Client: The surface my nanobody covers is a patch of helices, loops and a strand on a MoaD/ThiS family protein from Flavobacteriales.

Target sequence: MKLVVKYFGAIAEYLEMSEEHWELEVSSSMQVREVLESRHPGLKEFTYAVSVNRKLSDVLTDSEENVEIAVLPPFAGG

Starting nanobody: QVQLVESGGGLVQAGGSLRLSCAASGFTSSIRVMHWYRQAPGKEREWVAAISRRGNYKHYADSVKGRFTISRDNAKNTVYLQMNSLKPEDTAVYYCNVLVGLSPTKTTGYWGQGTQVTVSA

Predicted starting complex, target first:
Amino acid sequence: MKLVVKYFGAIAEYLEMSEEHWELEVSSSMQVREVLESRHPGLKEFTYAVSVNRKLSDVLTDSEENVEIAVLPPFAGG
Amino acid sequence: QVQLVESGGGLVQAGGSLRLSCAASGFTSSIRVMHWYRQAPGKEREWVAAISRRGNYKHYADSVKGRFTISRDNAKNTVYLQMNSLKPEDTAVYYCNVLVGLSPTKTTGYWGQGTQVTVSA
């Protein structure tokens, strides 16, 4: 599965990155927050919502080849 | 060619302090977020602290908040962990991990070899 992960607001500033490309092996459903926080543990200290293909969702499934994830803090800025 | 060299570990009594350093060298791309992790005997490696490239974001695991301070010196590509009020539960091998940009959209992490911290009662 190929993912495009987009970061916004304070999270994008923290990472100095607005977009990241991932390749993951997904054999069943996965919790997106767990993958994000495994990759970027400092995100545990932010409040944010996750969207998967423009819908608020915390779950990846193996039914899609290309997925867009948005990491959306509630407040813009630093 | 790339190297992460941790130092500053040792044996200390509970309530004491240590300062860890991790010097990064050989990197051709900018080092972004830098981290400290630790692994105690028989436990999984756990995240301890993170600092953004500019130092304007500093984050800590709940177990160390108020006792540990992360900092960095970008001229030396070095991250520090000031550990105060140490407890026996802080005994672990401490690892630095650095996030490096490979391209505008790809990153990778590199790990140091670790430095032992032992806190005696």
């Amino acid at each position: 599965m190929k993912l495009v992960v987009k970061y916004f607001g304070a999270i994008a500033e923290y990472l100095e990155m607005s977009e990241e490309h991932w390749e993951l092996e997904v054999s069943s459903s996965m919790q997106v927050r767990e993958v994000l926080e495994s990759r970027h543990p400092g995100l545990k200290e932010f409040t944010y919502a996750v969207s998967v293909n423009r819908k608020l969702s915390d779950v990846l499934t193996d039914s899609e080849e290309n997925v867009e994830i948005a990491v959306l803090p509630p407040f813009a800025g630093g | 060619q790339v190297q992460l060299v941790e130092s500053g570990g040792g044996l200390v009594q509970a309530g004491g302090s240590l300062r860890l350093s991790c010097a990064a060298s050989g990197f051709t791309s900018s080092i972004r977020v830098m981290h400290w992790y630790r692994q105690a005997p028989g436990k999984e490696r756990e995240w301890v602290a993170a600092i953004s490239r500019r130092g304007n974001y500093k984050h800590y695991a709940d177990s160390v908040k108020g006792r540990f301070t992360i900092s960095r010196d970008n001229a030396k590509n070095t991250v520090y962990l000031q550990m105060n009020s140490l407890k026996p539960e802080d005994t672990a091998v401490y690892y630095c991990n650095v996030l490096v940009g490979l391209s505008p959209t790809k990153t990778t992490g590199y790990w140091g070899q670790g430095t032992q911290v032992t806190v005696s009662a």

Consultant: We number each chain sequentially, without an antibody scheme. All structures and effects here come from comparing predicted complexes, so none is measured. Each candidate is judged against the parent sequence, the best design so far.

Client: What happens with A50S, H59W and P104L?

Consultant: They are computed to be strongly unfavorable. In the parent sequence, CDR2's His59 lies against the target's Tyr14, Gly42, Glu45 and Phe46, while Ala50 and CDR3's Pro104 only graze the surface. Tryptophan may be too bulky there, but the candidate has no reliable placement to inspect.

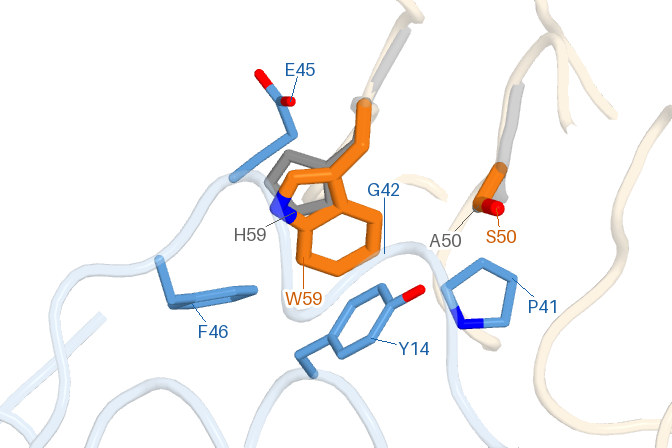
H59W and A50S overlaid on the parent's pose near target Tyr14, Glu45 and Phe46, with old side chains gray, new ones orange and target residues blue. Here and below, any dashes link polar atoms that lie close in one sampled model; a bond that most other predictions lack is treated as absent in the text.

Client: And V33I, H35D and R54F?

Consultant: This candidate outperforms in silico and becomes the parent sequence. In CDR1, Ile33 keeps valine's contacts with target Tyr14 and Leu15, and Arg32 newly meets target Glu16. Asp35 gives up histidine's contact with target Pro41, and Phe54 has no steady partner. Which change helps is unclear.

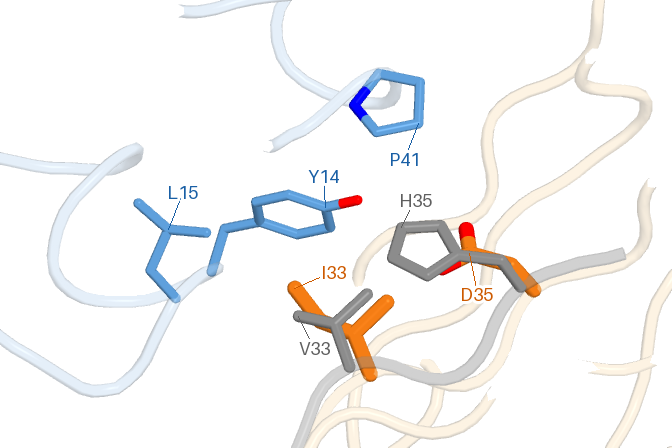
V33I and H35D beside target Tyr14, Leu15 and Pro41.

Client: How about I33V, F54R, T105S and K106S?

Consultant: The calculation heavily disfavors them, and the binding position becomes uncertain. The first two restore starting residues, which casts suspicion on the CDR3 serines. Thr105 rests on the target strand at Glu19 and His21, and serine's weaker preference for extended structure may loosen that pairing.

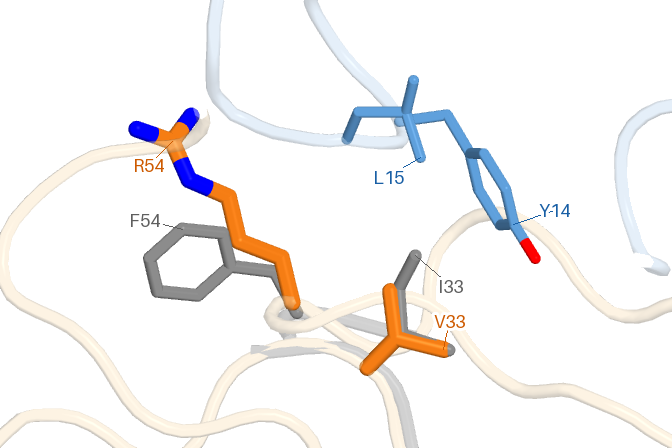
I33V and F54R overlaid on the parent's pose near target Tyr14 and Leu15.

Client: What of S52Y, R53I, P104F and T105N?

Consultant: They are predicted to destabilize the complex greatly, leaving no trustworthy arrangement. Isoleucine cannot keep Arg53's salt bridge to target Glu16, and tyrosine may crowd the spot where little Ser52 meets target Tyr14. The CDR3 changes could contribute too.

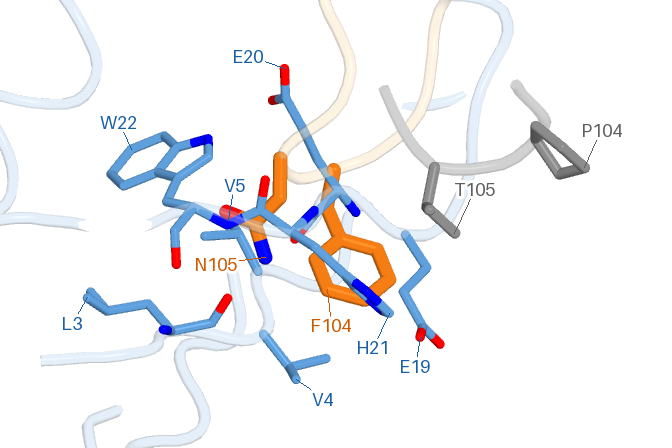
T105N and P104F overlaid on the parent's pose near target Glu19, Glu20 and His21.

Client: Suppose we take S52N, N56D and P104L.

Consultant: Expect them to hurt badly. In the parent sequence, CDR2's Asn56 hydrogen-bonds to target Glu13, and aspartate would set a negative charge beside that acid. Repulsion is only an inference, since the model cannot settle on a docking position.

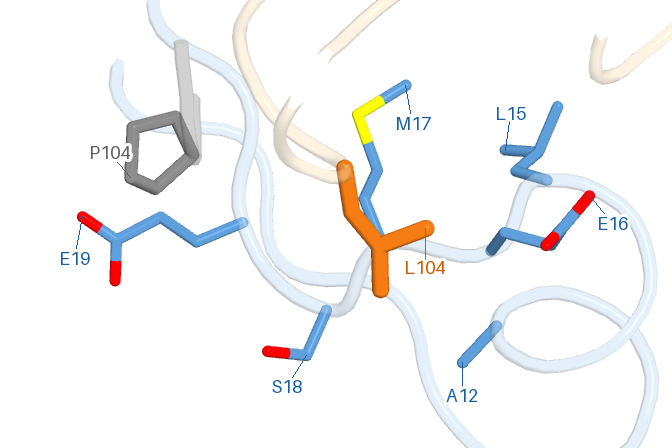
P104L overlaid on the parent's pose near target Met17 and Glu19.

Client: Where do S52I, P104Y and T107N land?

Consultant: Far below the parent sequence in silico, with no dependable pose. CDR3's Thr107 touches target Met17 and hydrogen-bonds to target Glu20. Asparagine is also polar but differently shaped, and replacing Pro104 removes a backbone constraint that may organize the loop.

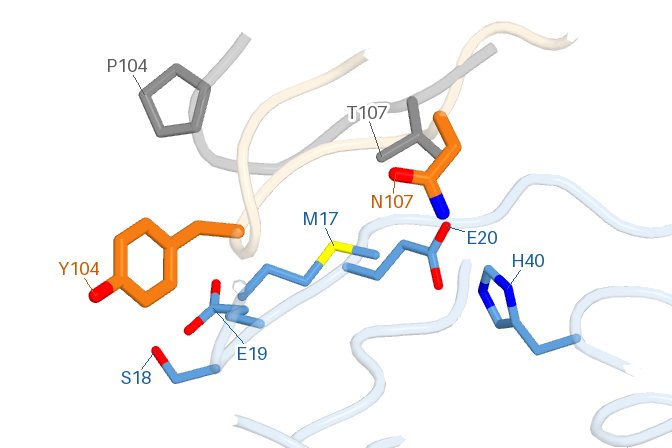
T107N and P104Y overlaid on the parent's pose near target Met17, Glu19 and Glu20.

Client: What do R32Q, Y57F and T105L do?

Consultant: The calculation disfavors them sharply and cannot place the binder with confidence. CDR2's Tyr57 covers the target's Ala10, Glu13, Tyr14 and Phe46 and hydrogen-bonds to Glu13. Phenylalanine keeps the ring but lacks the hydroxyl. Glutamine meanwhile removes Arg32's positive charge beside target Glu16.

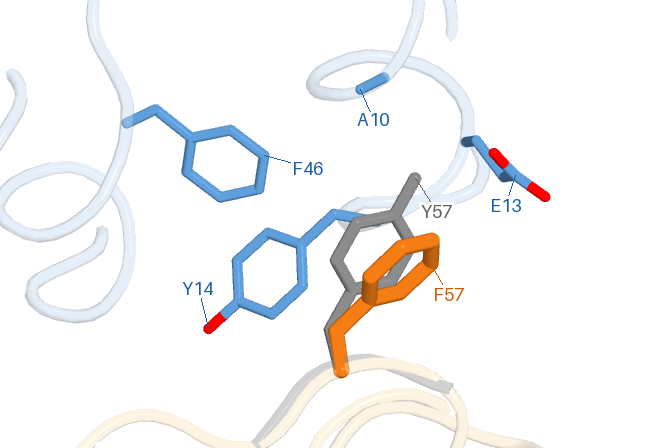
Y57F overlaid on the parent's pose near target Ala10, Glu13, Tyr14 and Phe46.

Client: And A50S, S52G, R53P and P104D?

Consultant: That set is computed to be very unfavorable, and its geometry is unresolved. Glycine removes the side chain facing target Tyr14, while proline forfeits the salt bridge to target Glu16. Together they may also reshape CDR2.

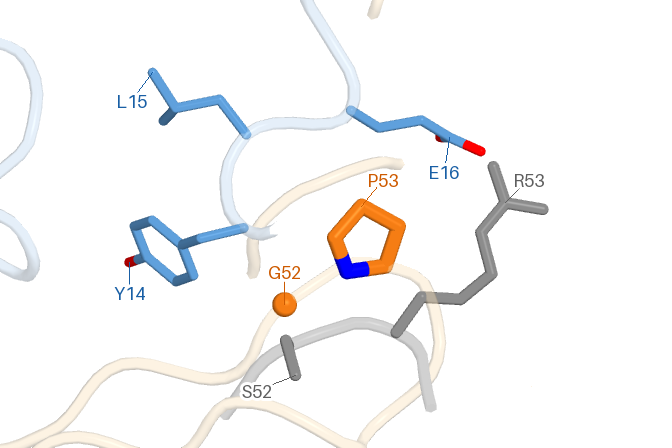
R53P and S52G beside target Tyr14, Leu15 and Glu16.

Client: How do R32K, R53Y, P104K and T105R fare?

Consultant: They underperform severely in silico, with no convincing pose. Positive charge might seem suited to the acidic target strand, but Thr105 pairs with target His21 through backbone hydrogen bonding, which may depend more on loop shape. Both arginines at target Glu16 are also replaced.

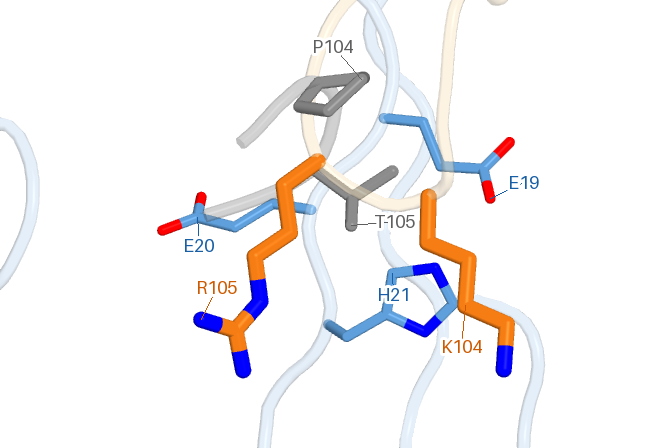
T105R and P104K beside target Glu19, Glu20 and His21.

Client: What about Y57K, H59V and T107R?

Consultant: A large destabilization is predicted, though here the contacts are readable. Lys57 still reaches target Tyr14 and Phe46 but loses Ala10 and Glu13. The shorter Val59 loses Phe46. Arg107 trades target Met17 and Glu20 for a hydrogen bond to the target's Arg39 backbone. Arg53's salt bridge and Ser52's contact also vanish, suggesting that the disturbance spreads.

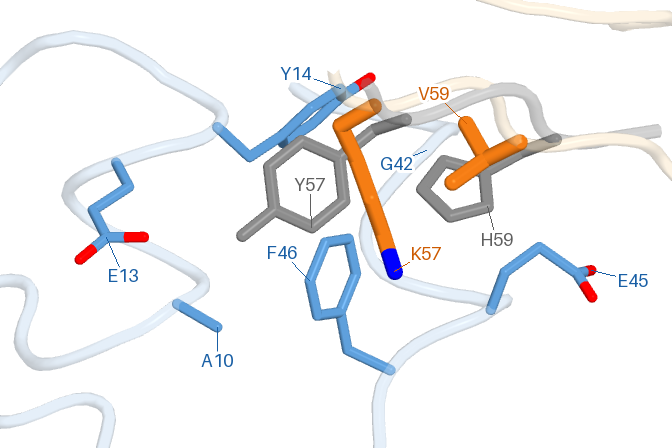
H59V and Y57K beside target Glu13, Tyr14, Glu45 and Phe46.

Client: Consider R32H, Y57G and P104K.

Consultant: They are expected to hurt considerably, and no clear binding mode emerges. Glycine strips away Tyr57's whole ring, and histidine may be too short to copy Arg32's hydrogen bond to the target's Glu16 backbone.

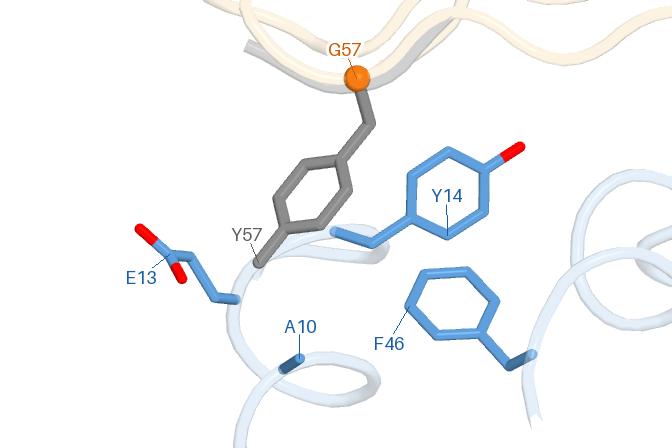
Y57G overlaid on the parent's pose near target Glu13, Tyr14 and Phe46.

Client: What comes of R53Q, Y57S, K106Y and T107V?

Consultant: The candidate is strongly disfavored by the calculation, its placement doubtful. Valine matches Thr107's shape but has no hydroxyl for target Glu20. Glutamine cannot form Arg53's salt bridge, and serine lacks Tyr57's reach, so several losses may add up.

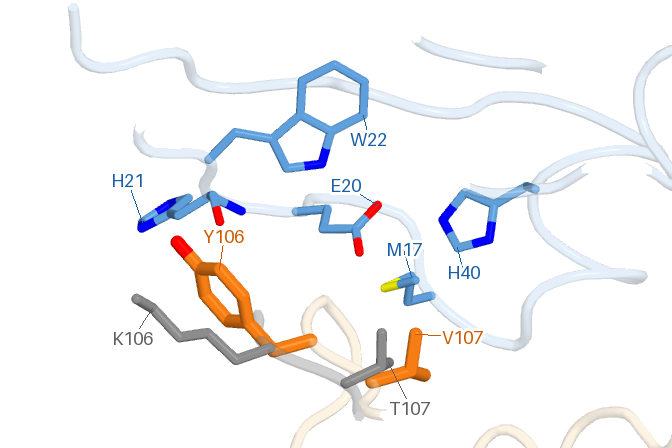
T107V and K106Y overlaid on the parent's pose near target Met17, Glu20 and His21.

Client: And R32V, A50L, H59Y and T107I?

Consultant: These are predicted to destabilize the complex markedly. Larger side chains at 50 and 59 may crowd target Tyr14, while 32 and 107 lose their hydrogen-bonding groups. Without a credible structure, those remain possibilities.

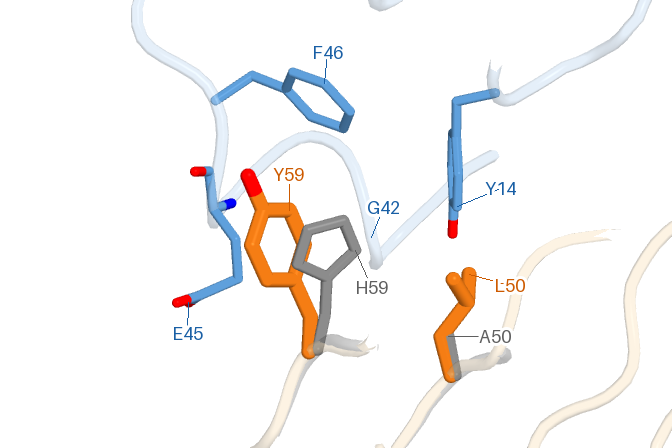
H59Y and A50L overlaid on the parent's pose near target Tyr14, Glu45 and Phe46.

Client: How does A50L do with Y57L and T107L?

Consultant: The trio is computed to be highly unfavorable, with an uncertain pose. Leucine offers greasy bulk but cannot reproduce Tyr57's hydrogen bond to target Glu13 or Thr107's to target Glu20.

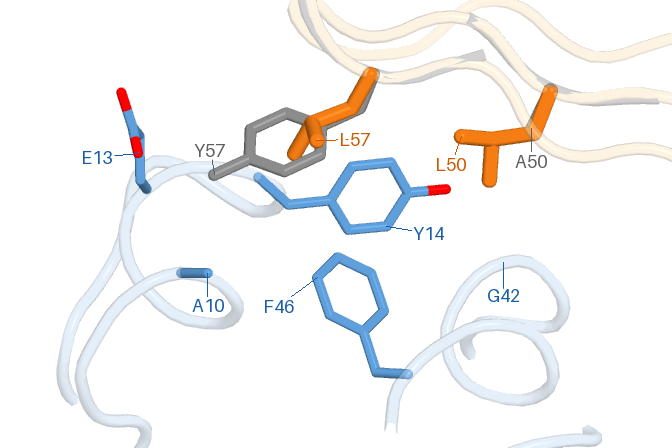
Y57L and A50L overlaid on the parent's pose near target Glu13, Tyr14 and Phe46.

Client: What about I33V, K106R and G109H?

Consultant: The calculation favors them, so this becomes the parent sequence. In CDR3, Gly109 has no steady contact, whereas His109 hydrogen-bonds to the target's Arg39 backbone, and Thr107 gains a backbone hydrogen bond to that residue. This extra anchoring plausibly explains the gain. Val33 keeps target Tyr14 but loses Leu15, and Arg106, like lysine, only brushes target His21.

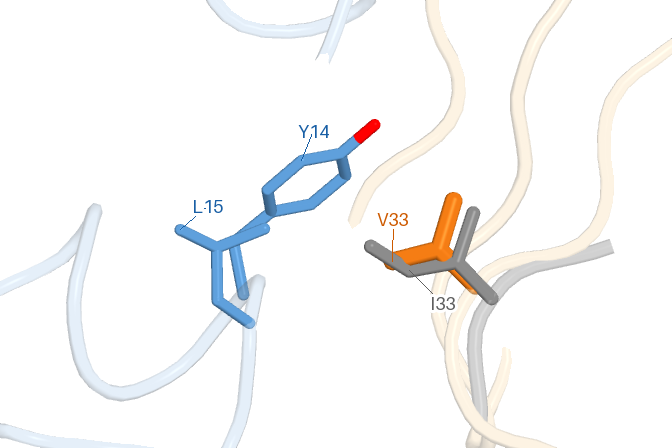
I33V beside target Tyr14 and Leu15.

Client: And D35H, F54L, G55S and G101A?

Consultant: They are predicted to stabilize the complex, and all are kept. Asp35 only skims target Pro41, while the restored histidine sits against it, as rings often do with proline. Leu54, Ser55 and Ala101 have no steady target contacts. Replacing glycines may stiffen the loops, but no change is tested alone.

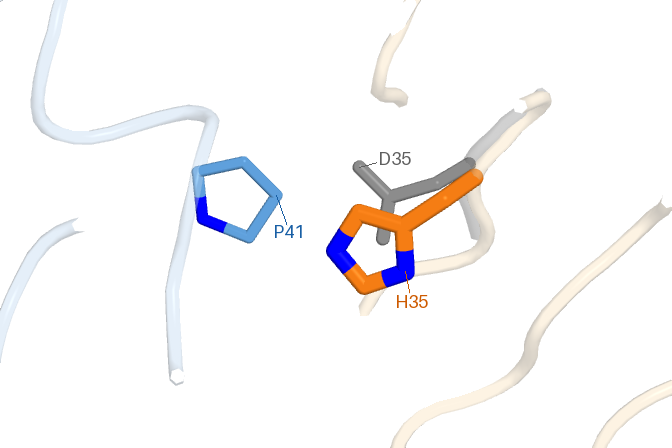
D35H beside target Pro41.

Client: Which design is best overall?

Consultant: That last candidate, which far outperforms the start in silico, though its predicted interface is only moderately confident. Its net changes are R54L, G55S, G101A, K106R and G109H.

Final nanobody: QVQLVESGGGLVQAGGSLRLSCAASGFTSSIRVMHWYRQAPGKEREWVAAISRLSNYKHYADSVKGRFTISRDNAKNTVYLQMNSLKPEDTAVYYCNVLVALSPTRTTHYWGQGTQVTVSA

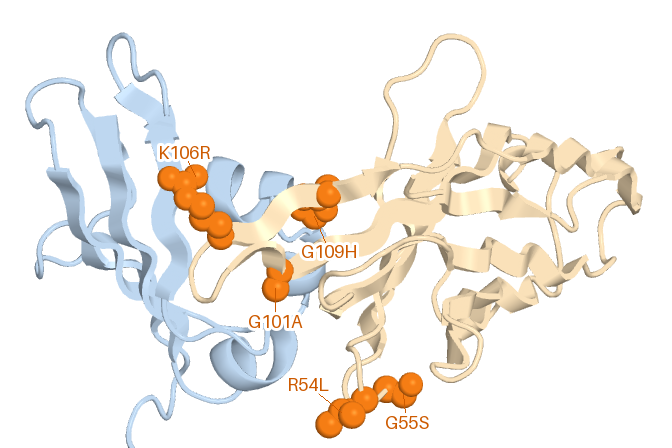
The whole final complex, target pale blue and binder pale orange, with side chains that differ from the start as orange spheres.

Client: So what does this target want from a binder?

Consultant: The predictions favor surrounding the target's Tyr14 with compact Val33 and Ser52 and the rings of Tyr57 and His59, with Tyr57 also bonding to target Glu13. They favor positive side chains at the target's acids: Arg32 and Arg53 at Glu16, and framework Lys65 at Glu45. His35 and framework Trp47 supply rings against target Pro41. In CDR3, small polar Thr105 and Thr107 hold the target strand, while Thr107 and His109 hydrogen-bond to target Arg39.

The calculations argue against extra bulk at binder positions 50, 52 and 59, an acid at 56, and replacing the two arginines, Tyr57, Pro104 or those threonines. Because changes always come in groups, these are patterns rather than single-residue verdicts. The predicted gains keep that core and adjust its edges.